The starting design was a 119-residue nanobody set against a recombinase family protein from Bacilli, possibly a single domain of it. No binding was measured: every structure and effect described here was predicted.

Target: MIIAYARVSSTDQNVERQIEALKKHGAEKIFVEKKSGVSAIHREEFNHALSFVREGDFFMVEAIDRLGRNYGEVIQTVHTLKEKQVGLMVTSVPLLSEPIGDPL

Starting design: EVQLLESGGGLVQPGGSLRLSCAASGRTSSITDMAWFRQAPGKERELVSEILIFGTTYYADSVKGRFTISRDNSKNTLYLQMNSLKPEDTAVYYCNADYDTDEISYDYWGQGTLVTVSS

This is the structural model for those sequences.
């Protein structure tokens, strides 16, 4: 199953663009995170998406930036997916729009 | 605690070019995505372009191929190079920055810079 995660700023125009792009690449379920306040739970939908994916699933994001705020967080997310035997797809990078077998 | 200040707007003829800048100050280390929005008189604010923290860019269809977004993280500055300007590009252009920490997630806006494209 292809599960996608989208994170958008506070505007509706940006969310529609990201959702359309992910669906075009075959996303079957999309977790959408919209930032909207001082007391928002940090990355609630991201963590829901990571908990949702199972062995044999693919986790899809539009850009690597959606996996973390810095390289340390990105690497940690990739390791979590690898431990769950979940493939990674990054639609903005054609070579990474297929399952990643070796994170680096 | 982040301040955004746009500059570089002005009057330009159709077909001309302008370069907008947005200087970020304050607690800039937690800024992630940055974007340019615009609002023409009597219209809603619309996304023009966005640049993510690792450099991925997005453009509205109406500006694709004419506008280029970039950022210099060492200077905490966002840029918009606007080429082949048209009268329909006339608007107030706003800088937007996403701010994301472990506890807080929201965005900041600048006050805008006016771009006028007319003969």
């Amino acid at each position: 199953m292809i599960i996608a995660y989208a994170r958008v700023s506070s505007t509706d125009q940006n969310v529609e663009r990201q959702i359309e792009a992910l669906k075009k690449h075959g996303a079957e379920k999309i977790f959408v995170e919209k930032k909207s306040g001082v007391s928002a739970i940090h990355r609630e939908e991201f963590n829901h998406a990571l908990s949702f994916v199972r062995e044999g699933d693919f986790f899809m994001v539009e850009a690597i930036d959606r996996l973390g705020r810095n390289y340390g967080e990105v690497i940690q997310t990739v390791h979590t997916l690898k431990e769950k035997q979940v493939g990674l797809m990054v639609t903005s990078v054609p070579l990474l729009s297929e399952p990643i077998g070796d994170p680096l | 605690e982040v301040q955004l200040l746009e500059s570089g707007g002005g009057l330009v003829q159709p077909g001309g070019s302008l370069r907008l800048s947005c200087a970020a100050s304050g607690r800039t280390s937690s800024i992630t995505d940055m974007a340019w929005f615009r609002q023409a008189p009597g219209k809603e604010r619309e996304l023009v372009s966005e640049i993510l923290i690792f450099g991925t860019t997005y453009y509205a269809d109406s500006v694709k191929g004419r506008f280029t977004i970039s950022r210099d993280n060492s200077k905490n500055t966002l840029y918009l190079q606007m080429n082949s300007l048209k009268p329909e590009d006339t608007a107030v252009y706003y800088c937007n920055a996403d701010y994301d920490t472990d506890e807080i997630s929201y965005d900041y806006w600048g006050q805008g810079t006016l771009v006028t494209v007319s003969s």

Numbering runs sequentially along each chain rather than by an antibody scheme, and all mutations were in the binder.

The binder's CDR2 lay along the target's Glu62 to Arg66, with Phe54 reaching a patch formed by target Ile64, Asp65, Asn70, Tyr71 and Val74. Acidic binder residues faced basic target ones: Asp33 in CDR1 paired with Arg7 and Arg66, while in CDR3, Asp98 paired with Lys35, Asp100 with Arg7 and Asp102 with Arg69. Binder residues 104 to 106 rested on the target loop at Gly37 and Val38.

## Trial 1

In a word, the predicted effect of E50Q, T101S and S105E was neutral. In CDR3, Ser101 kept the backbone hydrogen bonds to target His42 and Arg69. Glu105 traded a backbone bond with target Gly37 for bonds to His42 and Arg43, but lay near the like-charged target Glu33, so gains and costs may have cancelled. Gln50 in CDR2 only grazed the target. The starting sequence remained the working design, the best so far.

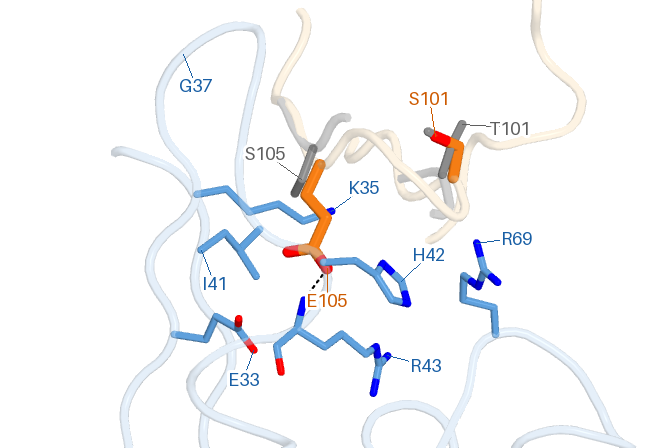
S105E and T101S near target Glu33, Gly37, His42, Arg43 and Arg69, with old side chains gray, new ones orange and target residues blue. Here and below, any dashes link polar atoms that lie close in one sampled model; the text goes by what most predictions agree on, which may be fewer bonds.

## Trial 2

With I53A and D100P, predicted affinity fell below that of the working design, and the pair was dropped. No reliable pose emerged. Alanine offers less surface than Ile53 had laid against target Asp65, and proline cannot replace the salt bridge from Asp100 to target Arg7; either could have mattered.

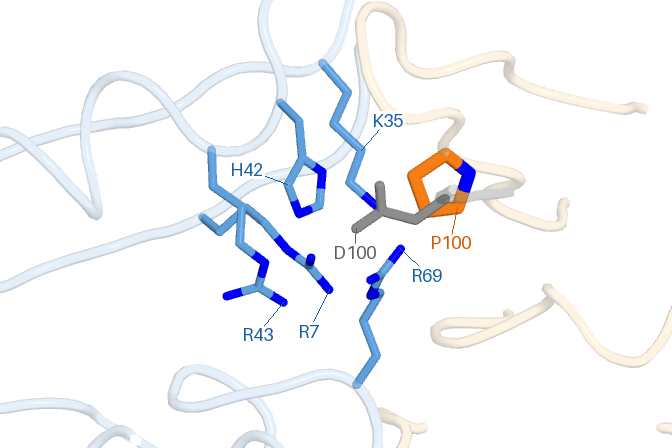
D100P, overlaid on the earlier pose, near target Arg7, His42 and Arg69.

## Trial 3

All told, the T56Q, D100W and S105N variant was predicted to bind more weakly, and it was set aside. Its placement was uncertain. Tryptophan put a bulky, uncharged ring where Asp100 had met target Arg7, a plausible cost, though inseparable from the changes beside target Ala63 and Gly37.

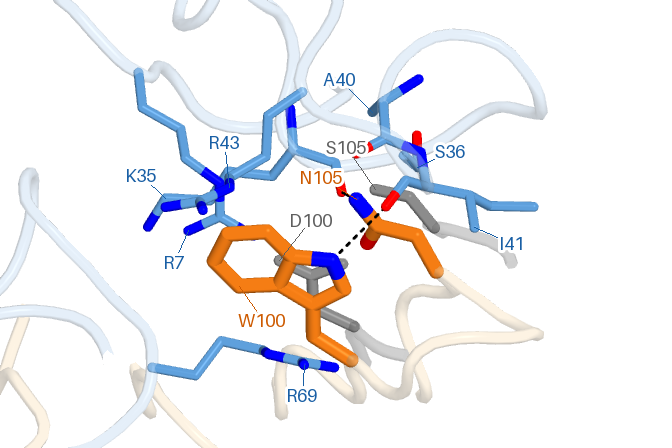
D100W and S105N near target Arg7, Lys35 and Arg69.

## Trial 4

As a result of D98E, Y99D and D102S, all in CDR3, predicted affinity was lost, and none was kept. The complex could not be modelled with confidence. Glu98 preserved the charge facing target Lys35, which Tyr99 had only brushed, whereas serine removed the charge that had paired with target Arg69.

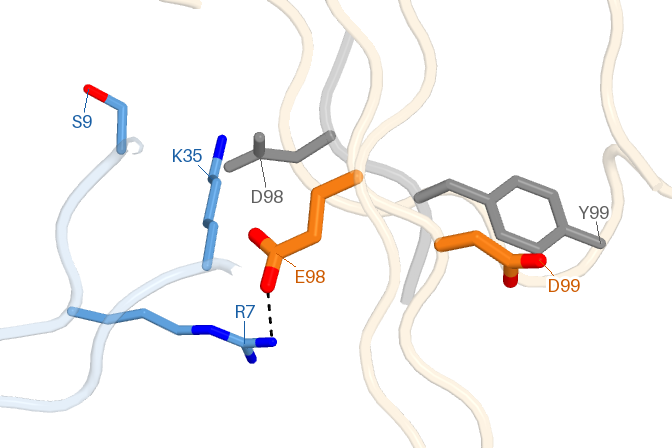
D98E and Y99D near target Arg7, Ser9 and Lys35.

## Trial 5

L52M, I53V and S105I left the binder's predicted hold about as it was, so the working design stood. Met52 retained contact with target Asp65 but not Arg66, and Val53 reproduced the contacts of isoleucine. Ile105 exchanged the backbone bond to target Gly37 for packing against Arg7, Lys35 and Arg43.

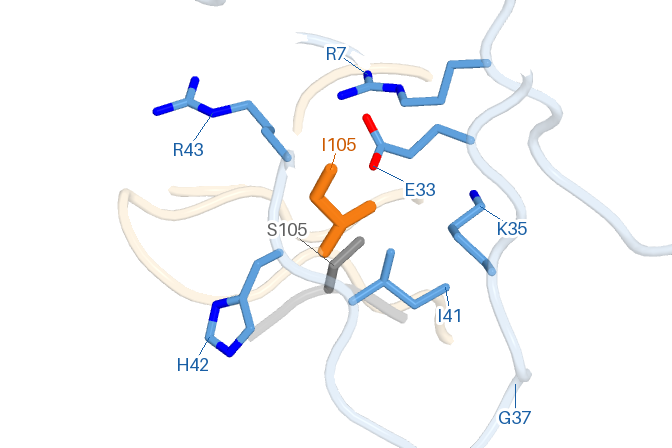
S105I near target Arg7, Lys35, Gly37 and Arg43.

## Trial 6

The one-word prediction for F54N with D102G was worse, and both were discarded. No dependable pose was found. Small, polar asparagine seemed a poor substitute for a ring lying against target Ile64, Tyr71 and Val74, but glycine also removed the salt bridge to target Arg69.

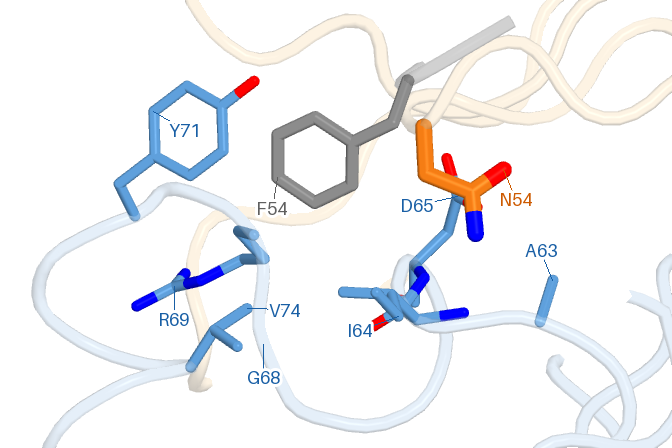
F54N, overlaid on the earlier pose, near target Ile64, Asp65, Tyr71 and Val74.

## Trial 7

With L52F and E103D, predicted affinity was roughly retained, and the working design did not change. Phe52 lay against target Ala63 and Asp65 instead of Asp65 and Arg66, apparently an even exchange. Binder residue 103 stayed at the margin, near target Ala40.

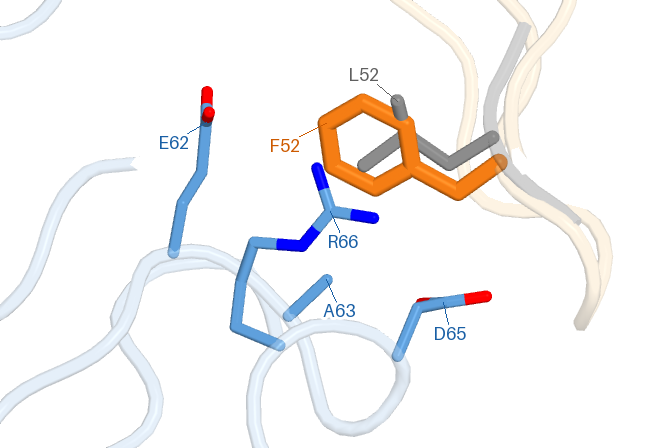
L52F near target Glu62, Ala63, Asp65 and Arg66.

## Trial 8

Overall, the L52Y and E103S variant was predicted to bind more strongly, and it became the working design. Tyr52 packed along target Glu62, Ala63, Asp65 and Arg66 and hydrogen-bonded to Arg17 and Glu62. The phenylalanine in trial 7 had made no such bonds, suggesting a role for the hydroxyl, although residue 103 also differed. Ser103 made only glancing contact. Target Lys35 switched its salt bridging from binder Asp98 to Asp33 and Glu50.

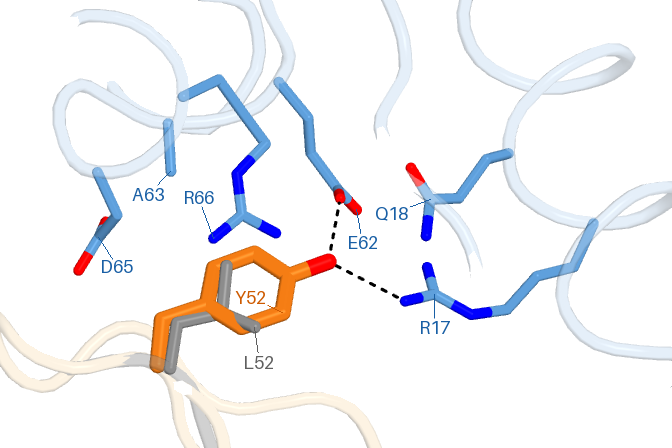
L52Y near target Arg17, Glu62, Ala63, Asp65 and Arg66.

## Trial 9

D33Y with D102E caused a large loss of predicted affinity and was rejected. The variant had no trustworthy pose. Tyrosine could not form the salt bridges that Asp33 had made with target Lys35 and Arg66, while Glu102 kept the charge facing target Arg69 but lengthened its reach.

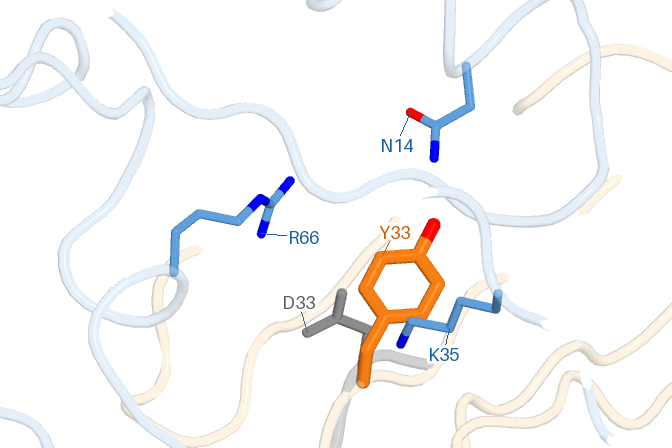
D33Y near target Asn14, Lys35 and Arg66.

## Trial 10

T101N, S103G and S105K left the predicted hold looser and were not adopted. Asn101 lost the backbone bonds to target His42 and Arg69, and Gly103 remained peripheral. Lys105 gave up hydrogen bonds to target Arg7 and Gly37, perhaps because its positive charge suited this basic region poorly. Binder Asp33 also lost its bridge to target Lys35.

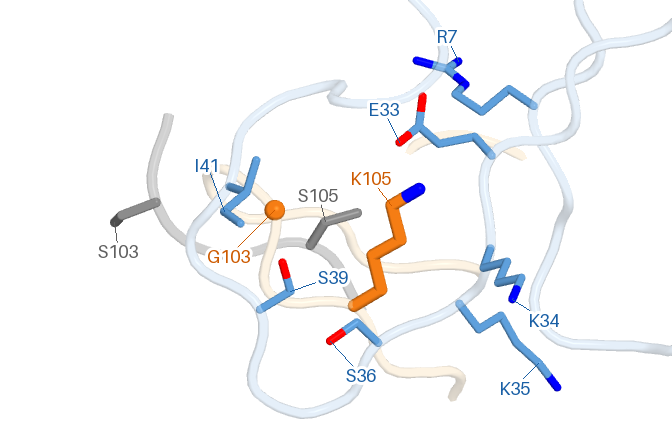
S105K and S103G near target Arg7, Glu33, Ser36 and Ser39.

## Trial 11

Summed up in a word, the prediction for T56H, T101D and Y106R was better, and all were carried forward. His56 in CDR2 stayed against target Ala63 and added a hydrogen bond to Glu62. Asp101 preserved the backbone bonds to target His42 and Arg69, while Arg106 touched the target's Ser36 and Gly37 more lightly than tyrosine had. The histidine bond was the visible gain, but its effect was not isolated.

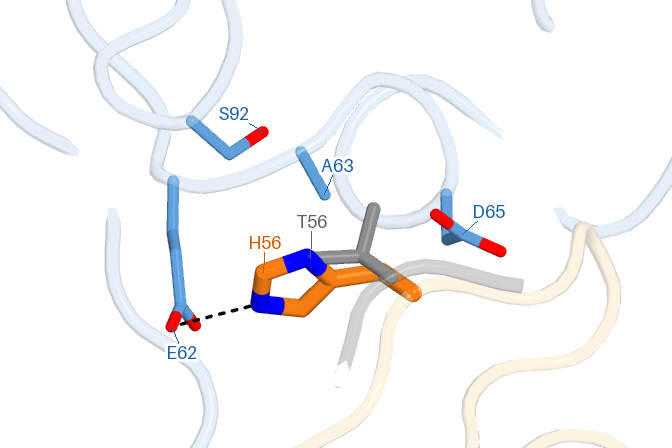
T56H near target Glu62, Ala63 and Asp65.

## Trial 12

With I53V, F54L and D100Q, predicted affinity improved, giving a new working design. Leu54 kept the contacts of phenylalanine except target Val74, so the patch did not appear to need a ring. Val53 reached target Arg69 and lost its backbone bond to Asp65, while binder Gly55 gained one. Gln100 packed against target Arg7, His42 and Arg69, and binder Ser103 formed a backbone bond with His42. The benefit may have come from both loops settling differently.

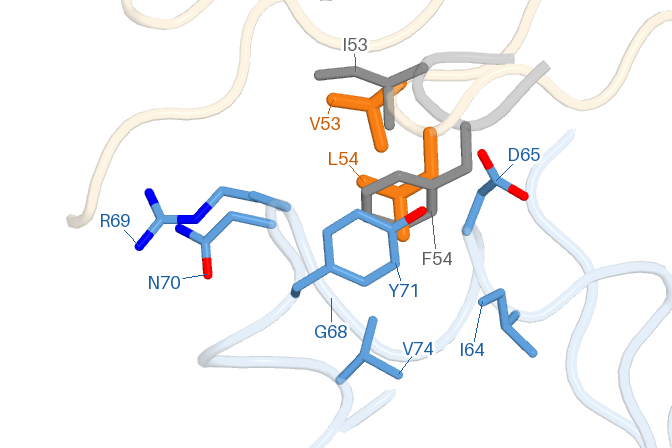
F54L and I53V near target Ile64, Asp65, Arg69, Tyr71 and Val74.

## Trial 13

On balance, the V53F and D101L variant was predicted to bind far more weakly, and it was abandoned. Phe53 additionally reached target Gly68 and Asn70, but Leu101 lost the backbone bonds to target His42 and Arg69. Binder Thr32, Asp33 and Leu54 also lost packing, suggesting that the larger side chains had disturbed the wider fit.

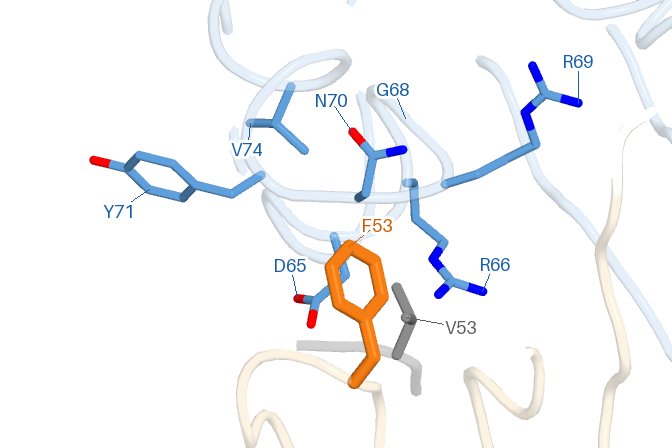
V53F near target Asp65, Gly68, Arg69 and Asn70.

## Trial 14

Following L54R and D101G, much predicted affinity was lost, and neither was retained. No pose was convincing. Arginine brought a charge to the largely nonpolar patch around target Ile64 and Tyr71, and flexible glycine may have loosened the backbone that had bonded to target His42 and Arg69.

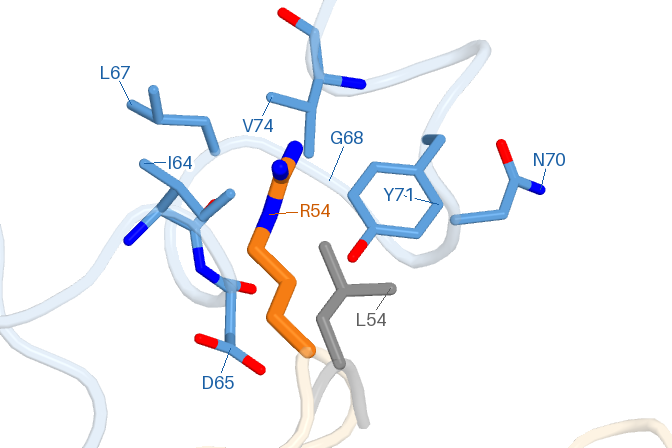
L54R, overlaid on the earlier pose, near target Ile64, Asp65 and Tyr71.

## Trial 15

S103G and D107T left the predicted hold tighter and entered the working design. Gly103 kept the backbone bond with target His42. Thr107, late in CDR3, preserved the contacts of aspartate with target Lys35, Ser36 and Gly37, and added packing and a hydrogen bond at Ser36. Its short, branched, hydroxyl-bearing side chain appeared to suit that loop, though it was not tested alone.

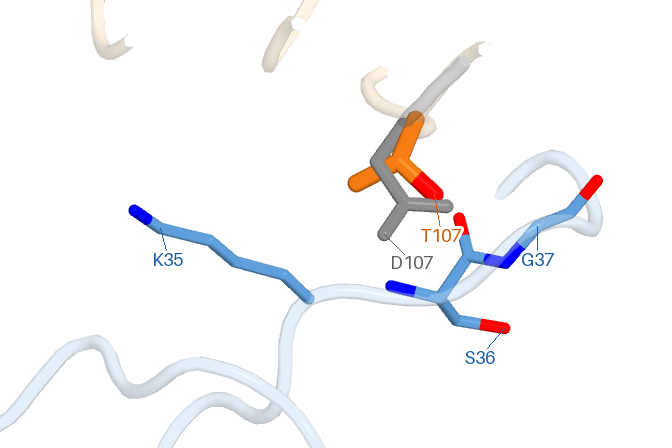
D107T near target Lys35, Ser36 and Gly37.

## Trial 16

For D98E with G103T, the prediction in a word was better, and both were kept. Asp98 had by then been salt-bridged only to target Arg7; the longer Glu98 bridged both Arg7 and Lys35. Thr103 maintained the backbone bond with target His42. D98E had also been part of the weaker variant in trial 4, so its companions or the surrounding sequence probably mattered.

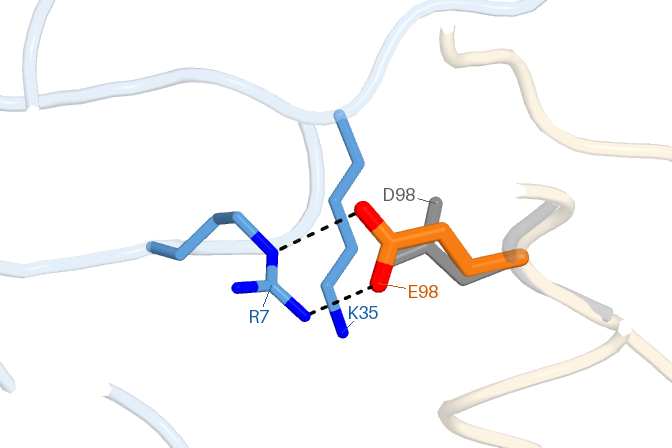
D98E near target Arg7 and Lys35.

## Trial 17

With D33L and L54A, predicted affinity diminished sharply, and the working design was left intact. The binder could not be placed reliably. Leucine removed the charge paired with target Lys35 and Arg66, and alanine offered little to cover target Ile64 and Tyr71.

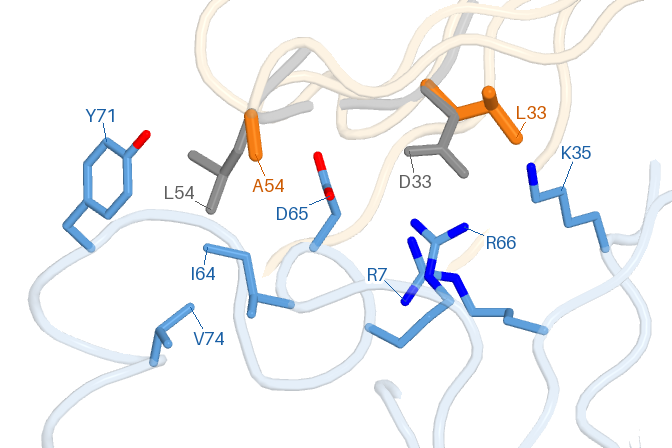
L54A and D33L, overlaid on the earlier pose, near target Lys35, Ile64, Arg66 and Tyr71.

## Trial 18

Taken together, Y52F, I104L and T107S were predicted to make binding far weaker, and they were discarded. Lacking the hydroxyl, Phe52 lost its bond to target Glu62. Leu104 slipped off target Ser39, and Ser107 lost its packing and hydrogen bonds at target Lys35 and Ser36. New contacts from binder Gln100 and Ser105 evidently did not compensate for these conservative-looking changes.

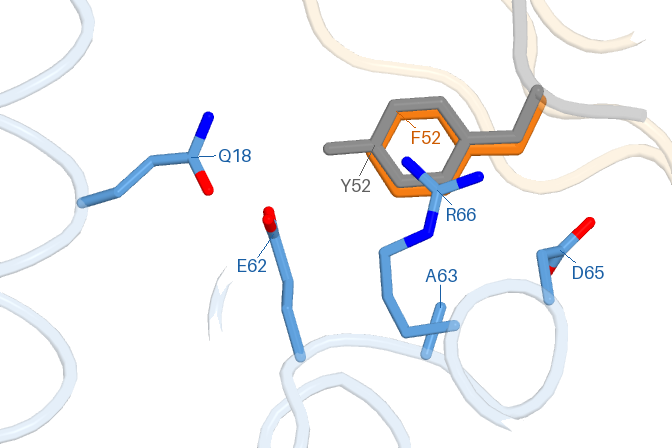
Y52F near target Glu62, Ala63, Asp65 and Arg66.

## Trial 19

D33N with D102E resulted in a large loss of predicted affinity and was not taken up. No credible pose remained. Asparagine matches aspartate in size, which pointed to the charge facing target Lys35 and Arg66. However, D102E, opposite target Arg69, was also present in trial 9 and could have contributed both times.

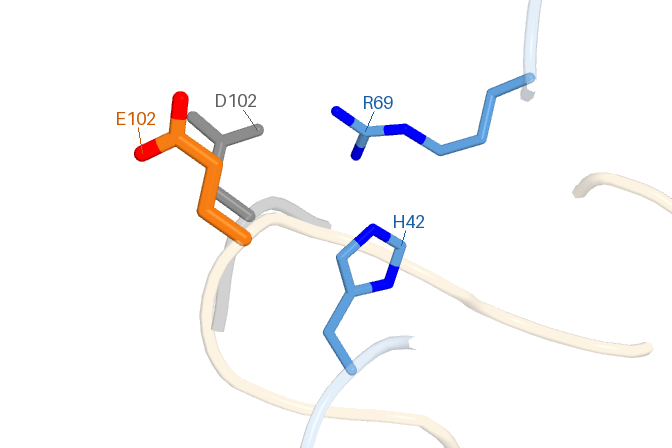
D102E, overlaid on the earlier pose, near target His42 and Arg69.

## The final design

The best design was the one from trial 16. It carried L52Y, I53V, F54L, T56H, D98E, D100Q, T101D, E103T, Y106R and D107T, had a confidently modelled interface, and was predicted to bind far better than the start.

Final design: EVQLLESGGGLVQPGGSLRLSCAASGRTSSITDMAWFRQAPGKERELVSEIYVLGHTYYADSVKGRFTISRDNSKNTLYLQMNSLKPEDTAVYYCNAEYQDDTISRTYWGQGTLVTVSS

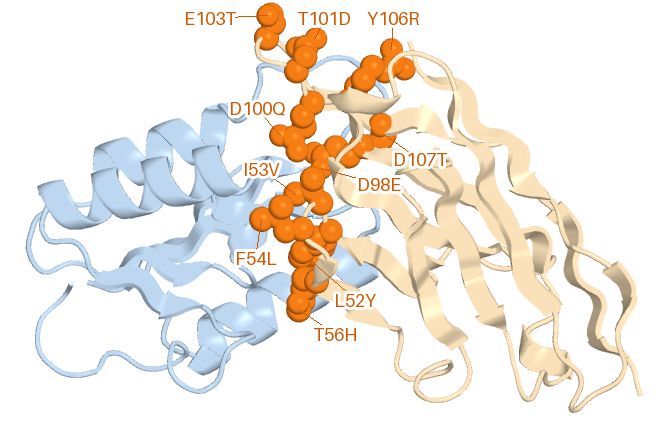
The final complex, with the target pale blue, the binder pale orange and side chains that differ from the start as orange spheres.

The predictions favored acidic binder side chains against the target's basic residues: Asp33 for Lys35 and Arg66, Glu50 for Lys35, Glu98 for Arg7 and Lys35, and Asp102 for Arg69. In CDR2 they favored tyrosine at 52, bonded to target Glu62, a medium branched side chain at 53, and leucine or phenylalanine at 54 against target Ile64 and Tyr71.

In CDR3 they favored residues compatible with backbone bonding to the target: Gln100 and Asp101 at Arg69, Asp101 and Thr103 at His42, and Thr107 at Ser36. Binder position 103 tolerated varied side chains.

The predictions argued against replacing binder Asp33 or Asp102, placing small or charged residues at 54, using proline or tryptophan at 100, losing the backbone bonds at 101, and trimming Tyr52 or Thr107. Because mutations always came in groups, each of these preferences remains an inference.